Side-chain replacements in a minibinder for an Rrf2 family protein

The surface covered by the binder spans one face of a helix, the neighbouring strands and nearby loops of an Rrf2 family protein from Lactobacillales. It mixes charged, polar and hydrophobic side chains. All structures and binding outcomes described here came from computation, not experiment.

Target sequence: MGNDFIVIIHCLTYLSVHHDRRFSSQQLAHNACSNPVIVRKVMSLASSKGYVDVVNGVNGGYKIQVDPKDISLGDLFILVGEDKRLKKQYQSSLDEVCLVANNICSVFSDLQEEQIQNQVKFYQKQSILDIVKRLQKKSEK

Starting minibinder, 79 residues: SENLLRNSANVVMMYRDDIRSYRRQAAELRRTGGDPARLRQVEENLRMTQELFRELLAEFARLARGHPKYERIARELAQ

A model of the two together, with the target as the first chain:
């Protein structure tokens, strides 16, 4: 899982658990063990999809504005470009092995694309609400 | 959709304020001979924020077309 994908899930989960409160990028970065610049980046993407409300100024920050069941992890995967990050990583690895273009290298490329599409499908079945439920289950011990 | 425009403007303004803050922090660290590792981190945060600011401002300006209030805000933020 790439860093931006982890951070957007973490921030949206935290905001969903605390749905009545507004948090600054500094507060979210502390809770996500991340840099405030990265938090602002992923929260601007979340805002573009209407997931969060944004207020600037002294008491400003981010607040959830949709039901967490309506925030698909598959949509977040695409939103932060995790699919594009994986394509770049896999192509770099394939270029090291496939010095000459041939049919088997094309098969490897197809398999890598299929693997990315399977990750999209896997995450499309998951929502931020599902992450909240998993956290609740782990804390019940 | 006034809500989306308002949120986009607020995001761009937050980035502008961060750029100003990082510039002040870097200037102070240079002036006082502060920790070089901290200066490098502040300068990296500044560069990343400036790049994202340019992208977000361009997107906000596109969304603001046909809305005089937000077109003016976009022009002010571009200065």
């Amino acid at each position: 899982m790439g860093n931006d994908f982890i951070v957007i899930i973490h921030c949206l989960t935290y905001l969903s658990v605390h749905h009545d409160r507004r948090f600054s990028s500094q507060q979210l970065a502390h809770n996500a063990c991340s840099n405030p610049v990265i938090v602002r980046k992923v929260m601007s993407l979340a805002s573009s999809k209407g997931y969060v409300d944004v207020v600037n100024g002294v008491n400003g920050g981010y607040k959830i504005q949709v039901d967490p069941k309506d925030i698909s992890l598959g949509d977040l995967f695409i939103l932060v470009g995790e699919d594009k990050r994986l394509k770049k990583q896999y192509q770099s690895s394939l270029d090291e092995v496939c010095l000459v273009a041939n049919n088997i290298c094309s098969v490897f490329s197809d398999l890598q694309e299929e693997q990315i599409q399977n990750q999209v499908k896997f995450y499309q079945k998951q929502s931020i609400l599902d992450i909240v439920k998993r956290l609740q289950k782990k804390s019940e011990k | 959709s006034e809500n989306l425009l308002r949120n986009s403007a607020n995001v761009v303004m937050m980035y502008r304020d961060d750029i100003r803050s990082y510039r002040r922090q870097a200037a102070e660290l240079r002036r006082t001979g502060g920790d070089p590792a901290r200066l490098r981190q502040v300068e990296e945060n500044l560069r990343m924020t400036q790049e994202l600011f340019r992208e977000l401002l361009a997107e906000f300006a596109r969304l603001a077309r046909g809305h005089p209030k937000y077109e003016r805000i976009a022009r002010e933020l571009a200065q």

Each design was built on, and compared with, the current lead, initially the starting sequence. Target residues are labelled as such, and all others belong to the binder.

Design 1. The replacements p.Gln41Val and p.Asn45Gln were made in helix 2. Neither original residue had assignable contacts, because the starting binder could not be placed reliably on the target. The design ranked lower and was discarded. Its placement was also uncertain, leaving no structural explanation.

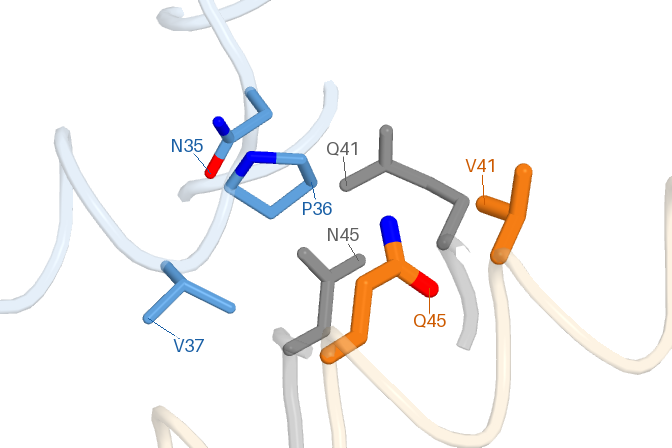
The p.Gln41Val and p.Asn45Gln replacements near target Asn35, Pro36 and Val37, with old side chains in gray, new ones in orange and target residues in blue. The close-ups each come from a single predicted structure, whose polar contacts are dashed; the text follows the consensus of the predictions, so the two can differ.

Design 2. Here p.Tyr15Asp in helix 1 was paired with p.Asn45Val in helix 2, again at positions without defined contacts. The modelled interface improved, and this became the current lead. The binder now had a defined placement, with Asp15 forming a salt bridge to target Arg40 and Val45 grazing target Val37. Charge pairing may have helped to orient helix 1, although neither replacement was tested alone in this background.

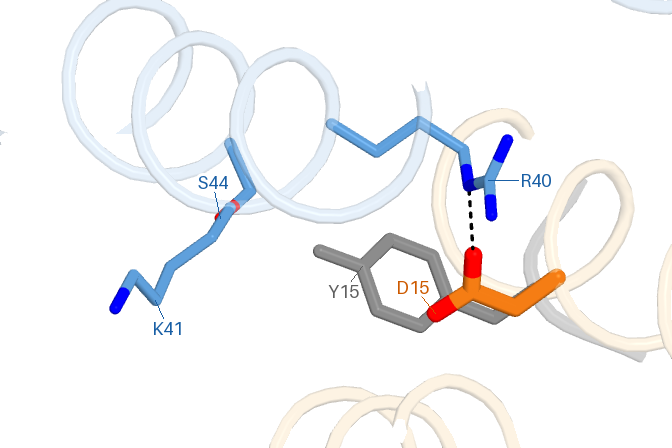
The p.Tyr15Asp replacement with target Arg40, Lys41 and Ser44.

Design 3. The replacements p.Asp17Asn and p.Leu52Phe altered a hydrogen-bond partner of target Asn56 and a leucine lying against target Arg40 and Lys41. The pair came out far behind in the prediction and was dropped. The binder no longer docked convincingly. Either the lost charge or the bulky ring could have been responsible.

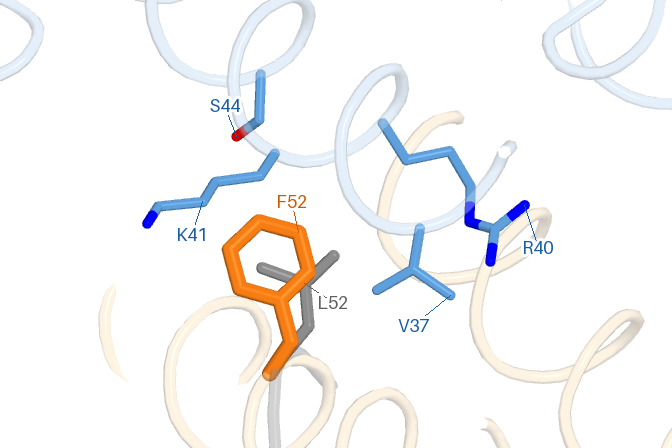
The p.Leu52Phe replacement with target Val37, Arg40, Lys41 and Ser44.

Design 4. This design combined p.Asn10Lys with p.Leu56Met. Asn10 had hydrogen-bonded to the backbone of target Val54 and nestled against target Val54 and Asn56, while Leu56 only brushed target Ser44. The modelled interface deteriorated sharply, so the lead stood. No dependable placement remained. Lysine probably could not reproduce the short amide's backbone bond, though the methionine may have contributed.

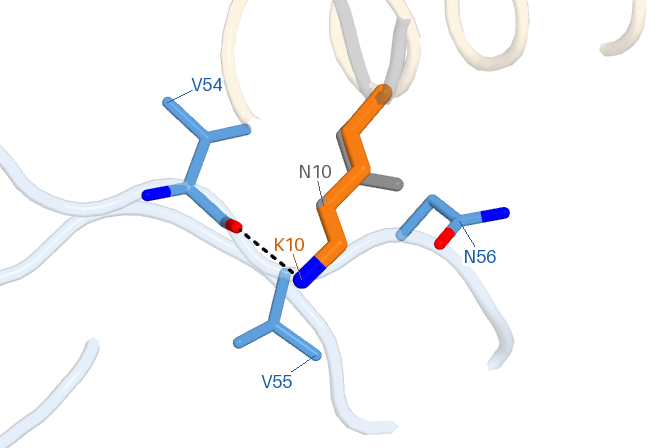
The p.Asn10Lys replacement with target Val54, Val55 and Asn56.

Design 5. The single replacement p.Leu56Trp enlarged the helix 2 residue that had brushed target Ser44. It outperformed the current lead in silico and was carried forward. Trp56 lay across target Ser44, Leu45 and Ser48, where the small serines presumably left room for a broad ring to reach the leucine. Contacts with target Arg40 also shifted: Tyr22 gained a hydrogen bond, while Asp15 lost its salt bridge and Leu52 its packing there.

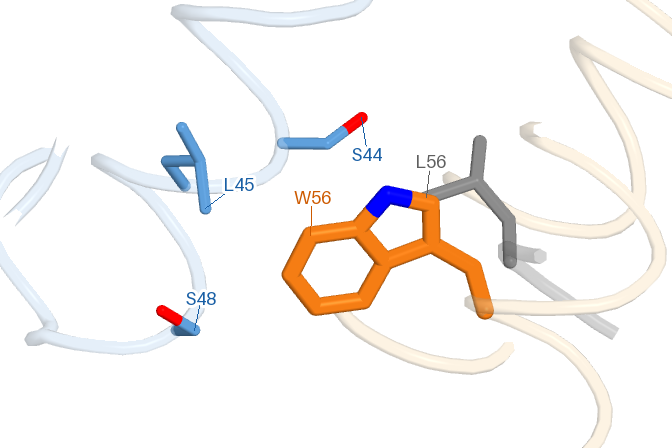
The p.Leu56Trp replacement with target Ser44, Leu45 and Ser48.

Design 6. Next came p.Asn3Gln and p.Asp15Tyr, both in helix 1. Asn3 had hydrogen-bonded to target Gln65, and Asp15 now made only marginal contact with target Arg40. The combination was predicted to be deleterious and was not kept. Gln3 preserved the bond, and Tyr15 rested against target Arg40, hydrogen-bonding to its backbone and to target Ser44. Arg6, however, lost a salt bridge to target Asp53, which may have offset these additions.

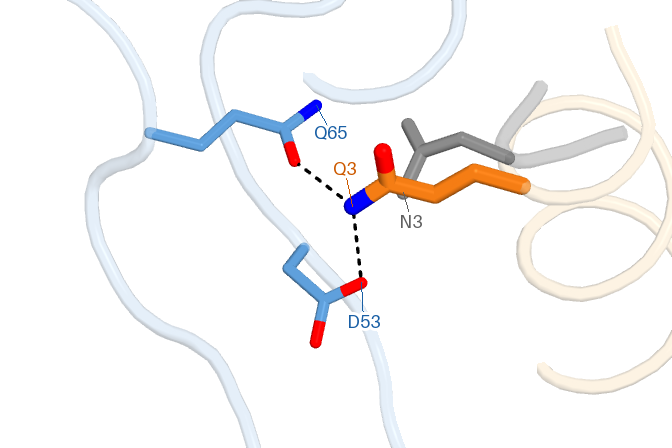
The p.Asn3Gln replacement with target Asp53 and Gln65.

Design 7. The replacement p.Asn3Gln was repeated, this time with p.Val45Asn. The outgoing Asn3 bonded to target Gln65, and Val45 sat against target Val37. This design ranked higher and became the current lead. Gln3 reached both target Asp53 and Gln65, while Asn45 kept the valine's contact and added a hydrogen bond to target Asn35. The Asp15 salt bridge to target Arg40 returned as the Tyr22 bond disappeared. An amide at position 45 plausibly suited a site where polar and hydrophobic target residues meet.

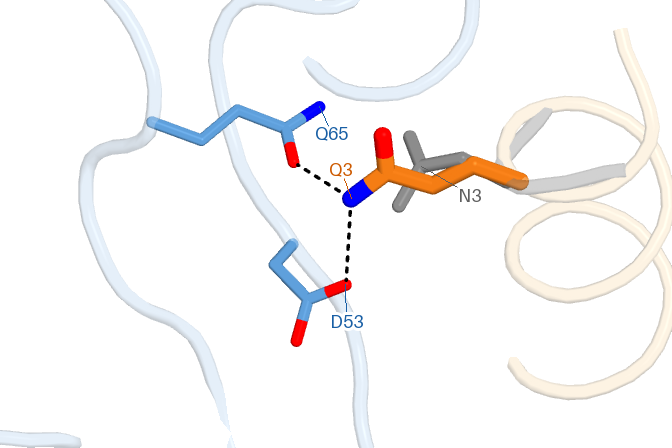
The p.Asn3Gln replacement beside target Asp53 and Gln65.

Design 8. With p.Leu52Ile, a helix 2 leucine resting on target Lys41 was exchanged for its isomer. The design underperformed badly in silico and was set aside. Ile52 still touched target Lys41, and Tyr22 regained its bond to target Arg40. However, Asp15 and Thr49 lost their polar links to that arginine, and Asp17 its bond to target Asn56. Branching closer to the backbone may have shifted the helices enough to disturb these distant contacts.

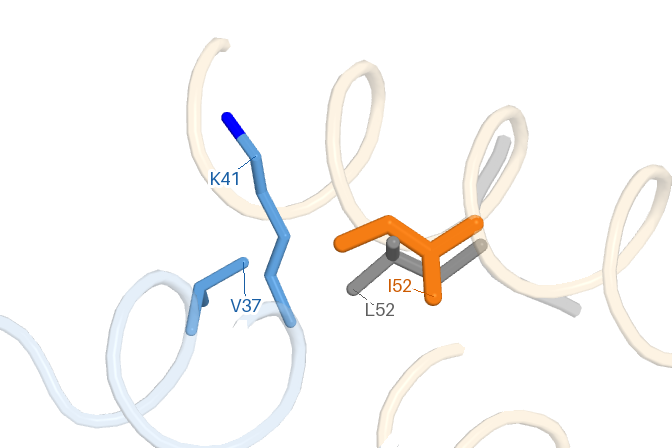
The p.Leu52Ile replacement with target Val37 and Lys41.

Design 9. The replacement p.Val11Asp put a charge where valine had fitted against target Ser44 and Val54. It was predicted to be neutral, and the lead was retained. Asp11 kept that packing and added a salt bridge and a backbone hydrogen bond with target Arg40, plus a hydrogen bond to target Ser47. Meanwhile, Asp18 lost its packing against the arginine and Thr49 its bond to it. The new contacts seemed to be traded for old ones.

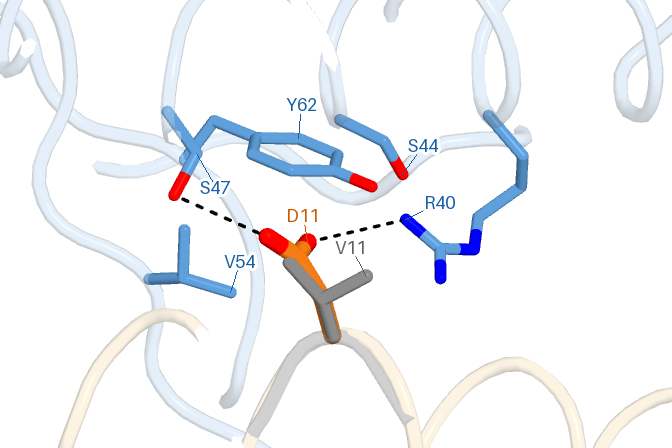
The p.Val11Asp replacement with target Arg40, Ser44, Ser47, Val54 and Tyr62.

Design 10. Two side chains were shortened by p.Met14Leu and p.Thr49Ser. Met14 had spanned target Val54, Asn56, Gly61 and Tyr62, and Thr49 had hydrogen-bonded to target Arg40. The ranking hardly moved, and neither was adopted. Leu14 lay against target Arg40 and Asn56, and Ser49 skimmed target Val37. The Asp15 salt bridge and Asp17 hydrogen bond were lost as well, so the contacts did not explain the tolerance.

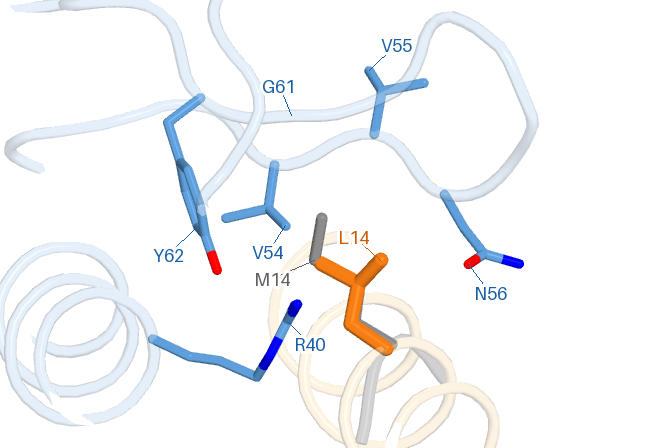
The p.Met14Leu replacement with target Arg40, Val54, Asn56, Gly61 and Tyr62.

Design 11. In p.Gln3His and p.Tyr22Ile, the outgoing glutamine bonded to target Asp53 and Gln65, and the tyrosine covered target Val37. The design came out behind in the prediction and was abandoned. His3 kept both partners, but Ile22 left the valine and merely grazed target Arg40, which lost its links to Asp15 and Thr49. Removal of the aromatic ring was the likelier cause, although it was not isolated.

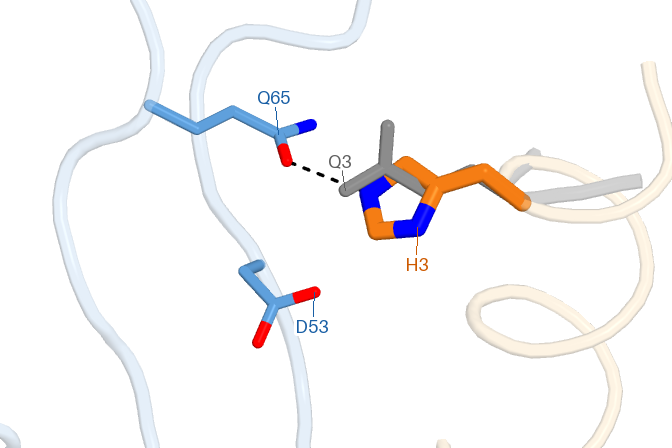
The p.Gln3His replacement with target Asp53 and Gln65.

Design 12. The replacements p.Asp17Leu and p.Met48Asn exchanged polar and hydrophobic character at two sites. Asp17 had bonded to target Asn56, and Met48 had leaned on target Val37. The result ranked much lower, leaving the lead unchanged. Leu17 found no lasting partner and Asn48 scarcely reached the valine, though Tyr22 bonded to target Arg40. Both sites appeared to have lost suitable chemistry, and their effects could not be separated.

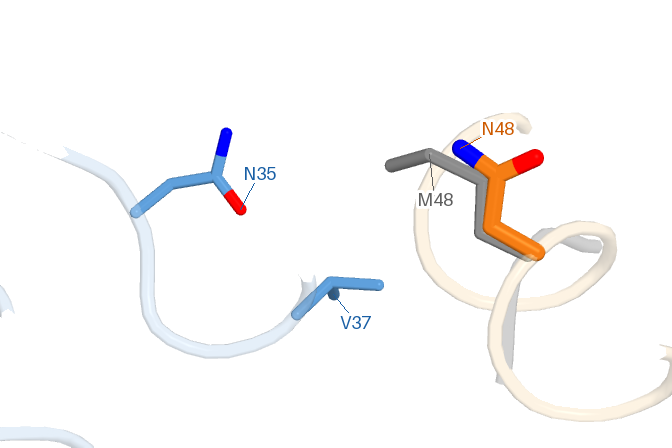
The p.Met48Asn replacement with target Asn35 and Val37.

Design 13. This design carried p.Asp18Gln and p.Trp56Tyr. Asp18 had lain against target Arg40 in a salt bridge, and Trp56 had covered target Ser44, Leu45 and Ser48. The modelled interface deteriorated, and the pair was rejected. Gln18 kept the packing without the charge pairing, while Tyr56 reached only target Ser44. Either the missing charge or the smaller ring could account for the decline.

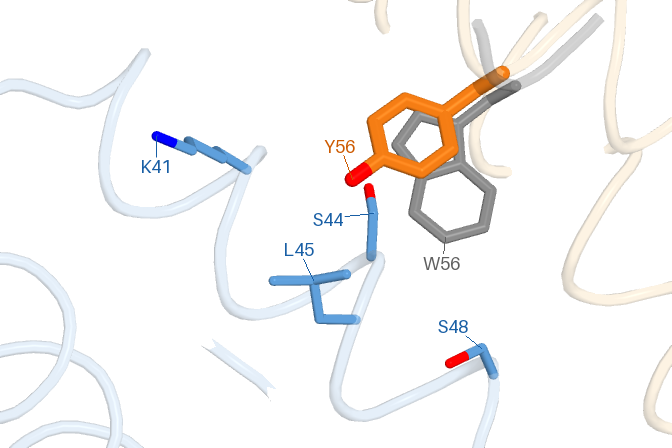
The p.Trp56Tyr replacement with target Lys41, Ser44, Leu45 and Ser48.

Design 14. On its own, p.Asp15Tyr changed a residue salt-bridged to target Arg40. It drew level with the current lead in silico and was not taken forward. Tyr15 made the same contacts as in design 6, apparently compensating for the salt bridge, while Thr49 lost its bond to the arginine. This sequence differed from design 6 only in having Asn45 instead of Val45, so its higher standing pointed to a predicted benefit from that asparagine.

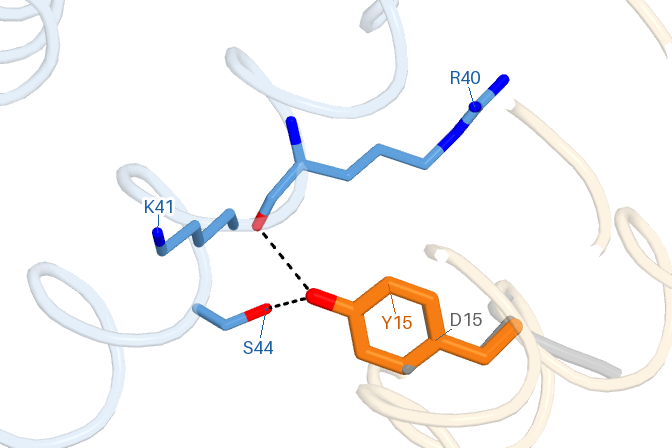
The p.Asp15Tyr replacement with target Arg40, Lys41 and Ser44.

Design 15. The replacement p.Asn7Leu altered a helix 1 residue that hydrogen-bonded to the backbone of target Val52 and Val54 and fitted against target Asp53 and Val54. It was predicted to be strongly deleterious and was discarded. The binder could no longer be positioned with confidence. Leucine is close to asparagine in size but has no side-chain hydrogen-bonding groups, which suggested that the amide anchored the helix to the strand.

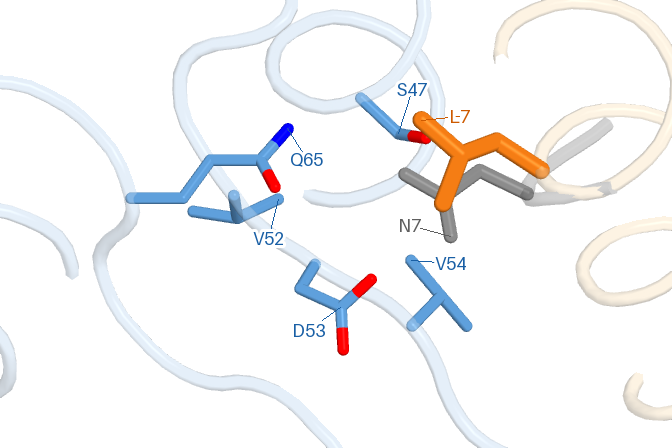
The p.Asn7Leu replacement with target Ser47, Val52, Asp53, Val54 and Gln65.

Design 16. Here p.Asn10Trp accompanied p.Trp56Leu. Asn10 had bonded to the backbone of target Val54, and Trp56 had spread over target Ser44, Leu45 and Ser48. The design fell far behind in the prediction and was dropped. As in design 4, its placement became unreliable. Because Leu56 had permitted docking in design 2, suspicion fell chiefly on the bulky substitute for Asn10.

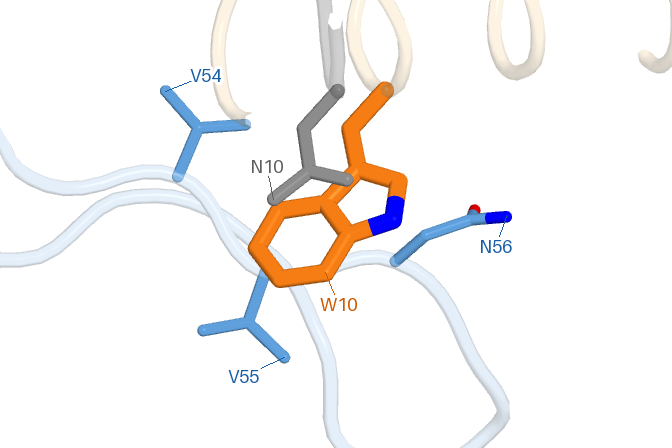
The p.Asn10Trp replacement with target Val54, Val55 and Asn56.

Design 17. The replacements p.Met13Arg and p.Glu59Tyr changed a helix 1 methionine touching target Asn56 and a helix 2 glutamate with no persistent partner. Together they came out ahead in the prediction, giving a new current lead. Arg13 stayed against target Asn56, and Tyr59 lightly touched target Ser48. These modest changes did not clearly explain the gain or show which replacement produced it.

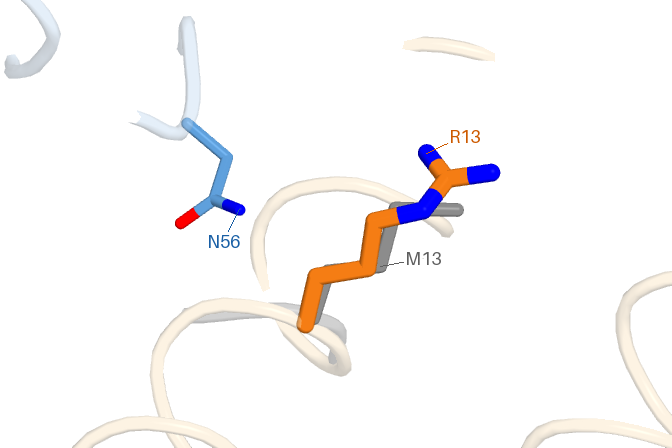
The p.Met13Arg replacement with target Asn56.

Design 18. With p.Leu4Met and p.Tyr22Trp, similar residues were substituted for a leucine on target Ser48 and a tyrosine on target Val37. The modelled interface was essentially unchanged in rank, so the lead stayed. Both new side chains kept those partners, presumably because their character was conserved. Gln3 regained a bond to target Asp53, and Met14 and Leu52 met target Arg40, while Asp18 lost its packing there and Thr49 its bond.

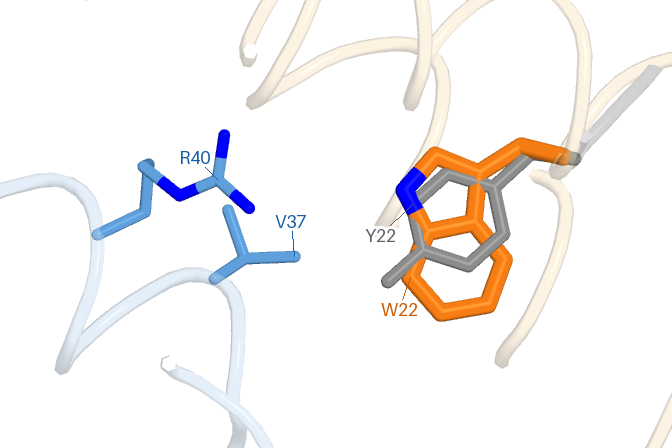
The p.Tyr22Trp replacement with target Val37 and Arg40.

Design 19. Serines were introduced by p.Asn7Ser and p.Tyr59Ser. Asn7 had fitted against target Asp53 and Val54 and bonded to the latter's backbone, while Tyr59 skimmed target Ser48. The design underperformed by a wide margin in silico and was not kept. Ser7 retained the Val54 contacts and hydrogen-bonded to target Asp53 instead of packing against it, and Ser59 lost touch with the target. Position 7 may need the full amide, although removing the tyrosine could also have mattered.

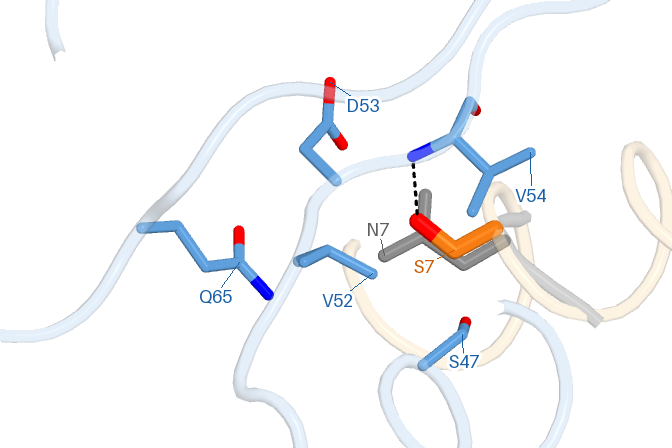
The p.Asn7Ser replacement with target Ser47, Val52, Asp53, Val54 and Gln65.

Design 17 was the best overall, ranking far above the start with a confidently predicted interface. It carried p.Asn3Gln, p.Met13Arg, p.Tyr15Asp, p.Leu56Trp and p.Glu59Tyr, with position 45 restored to asparagine.

Final sequence: SEQLLRNSANVVRMDRDDIRSYRRQAAELRRTGGDPARLRQVEENLRMTQELFREWLAYFARLARGHPKYERIARELAQ

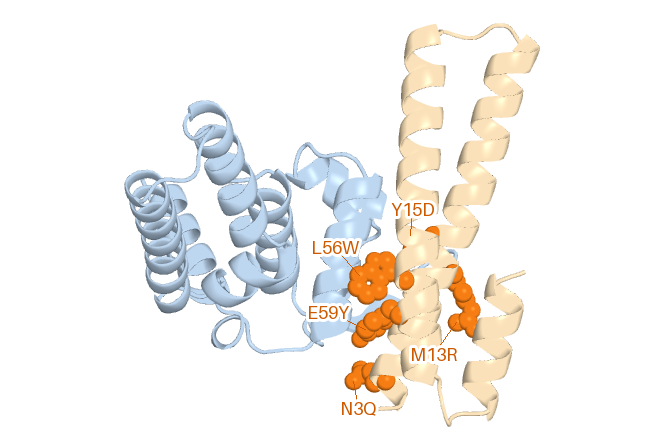
The final complex, with the target in pale blue, the binder in pale orange and side chains that differ from the start as orange spheres.

Along the target's strand, the predictions favor asparagines at binder positions 7 and 10, whose amides bond to the backbone of target Val54, and Asp17 beside target Asn56. Every design that altered one of these ranked much lower, although only Asn7 was replaced alone. Along the target's helix, they favor a broad tryptophan at position 56 over target Ser44, Leu45 and Ser48, and leucine at position 52 against target Lys41. Asn45 suits target Asn35, while Met48 and an aromatic residue at position 22 cover target Val37. Asp15 and Asp18 complement target Arg40, though tyrosine could serve at position 15 and a further acid at position 11 brought no predicted gain. Positions 4, 14 and 49 tolerated conservative changes, and Arg13 and Tyr59 are supported chiefly as a pair. The predictions argue against leucine at position 7, isoleucine at position 52 and, less conclusively, long or bulky residues at position 10 and smaller rings at position 56.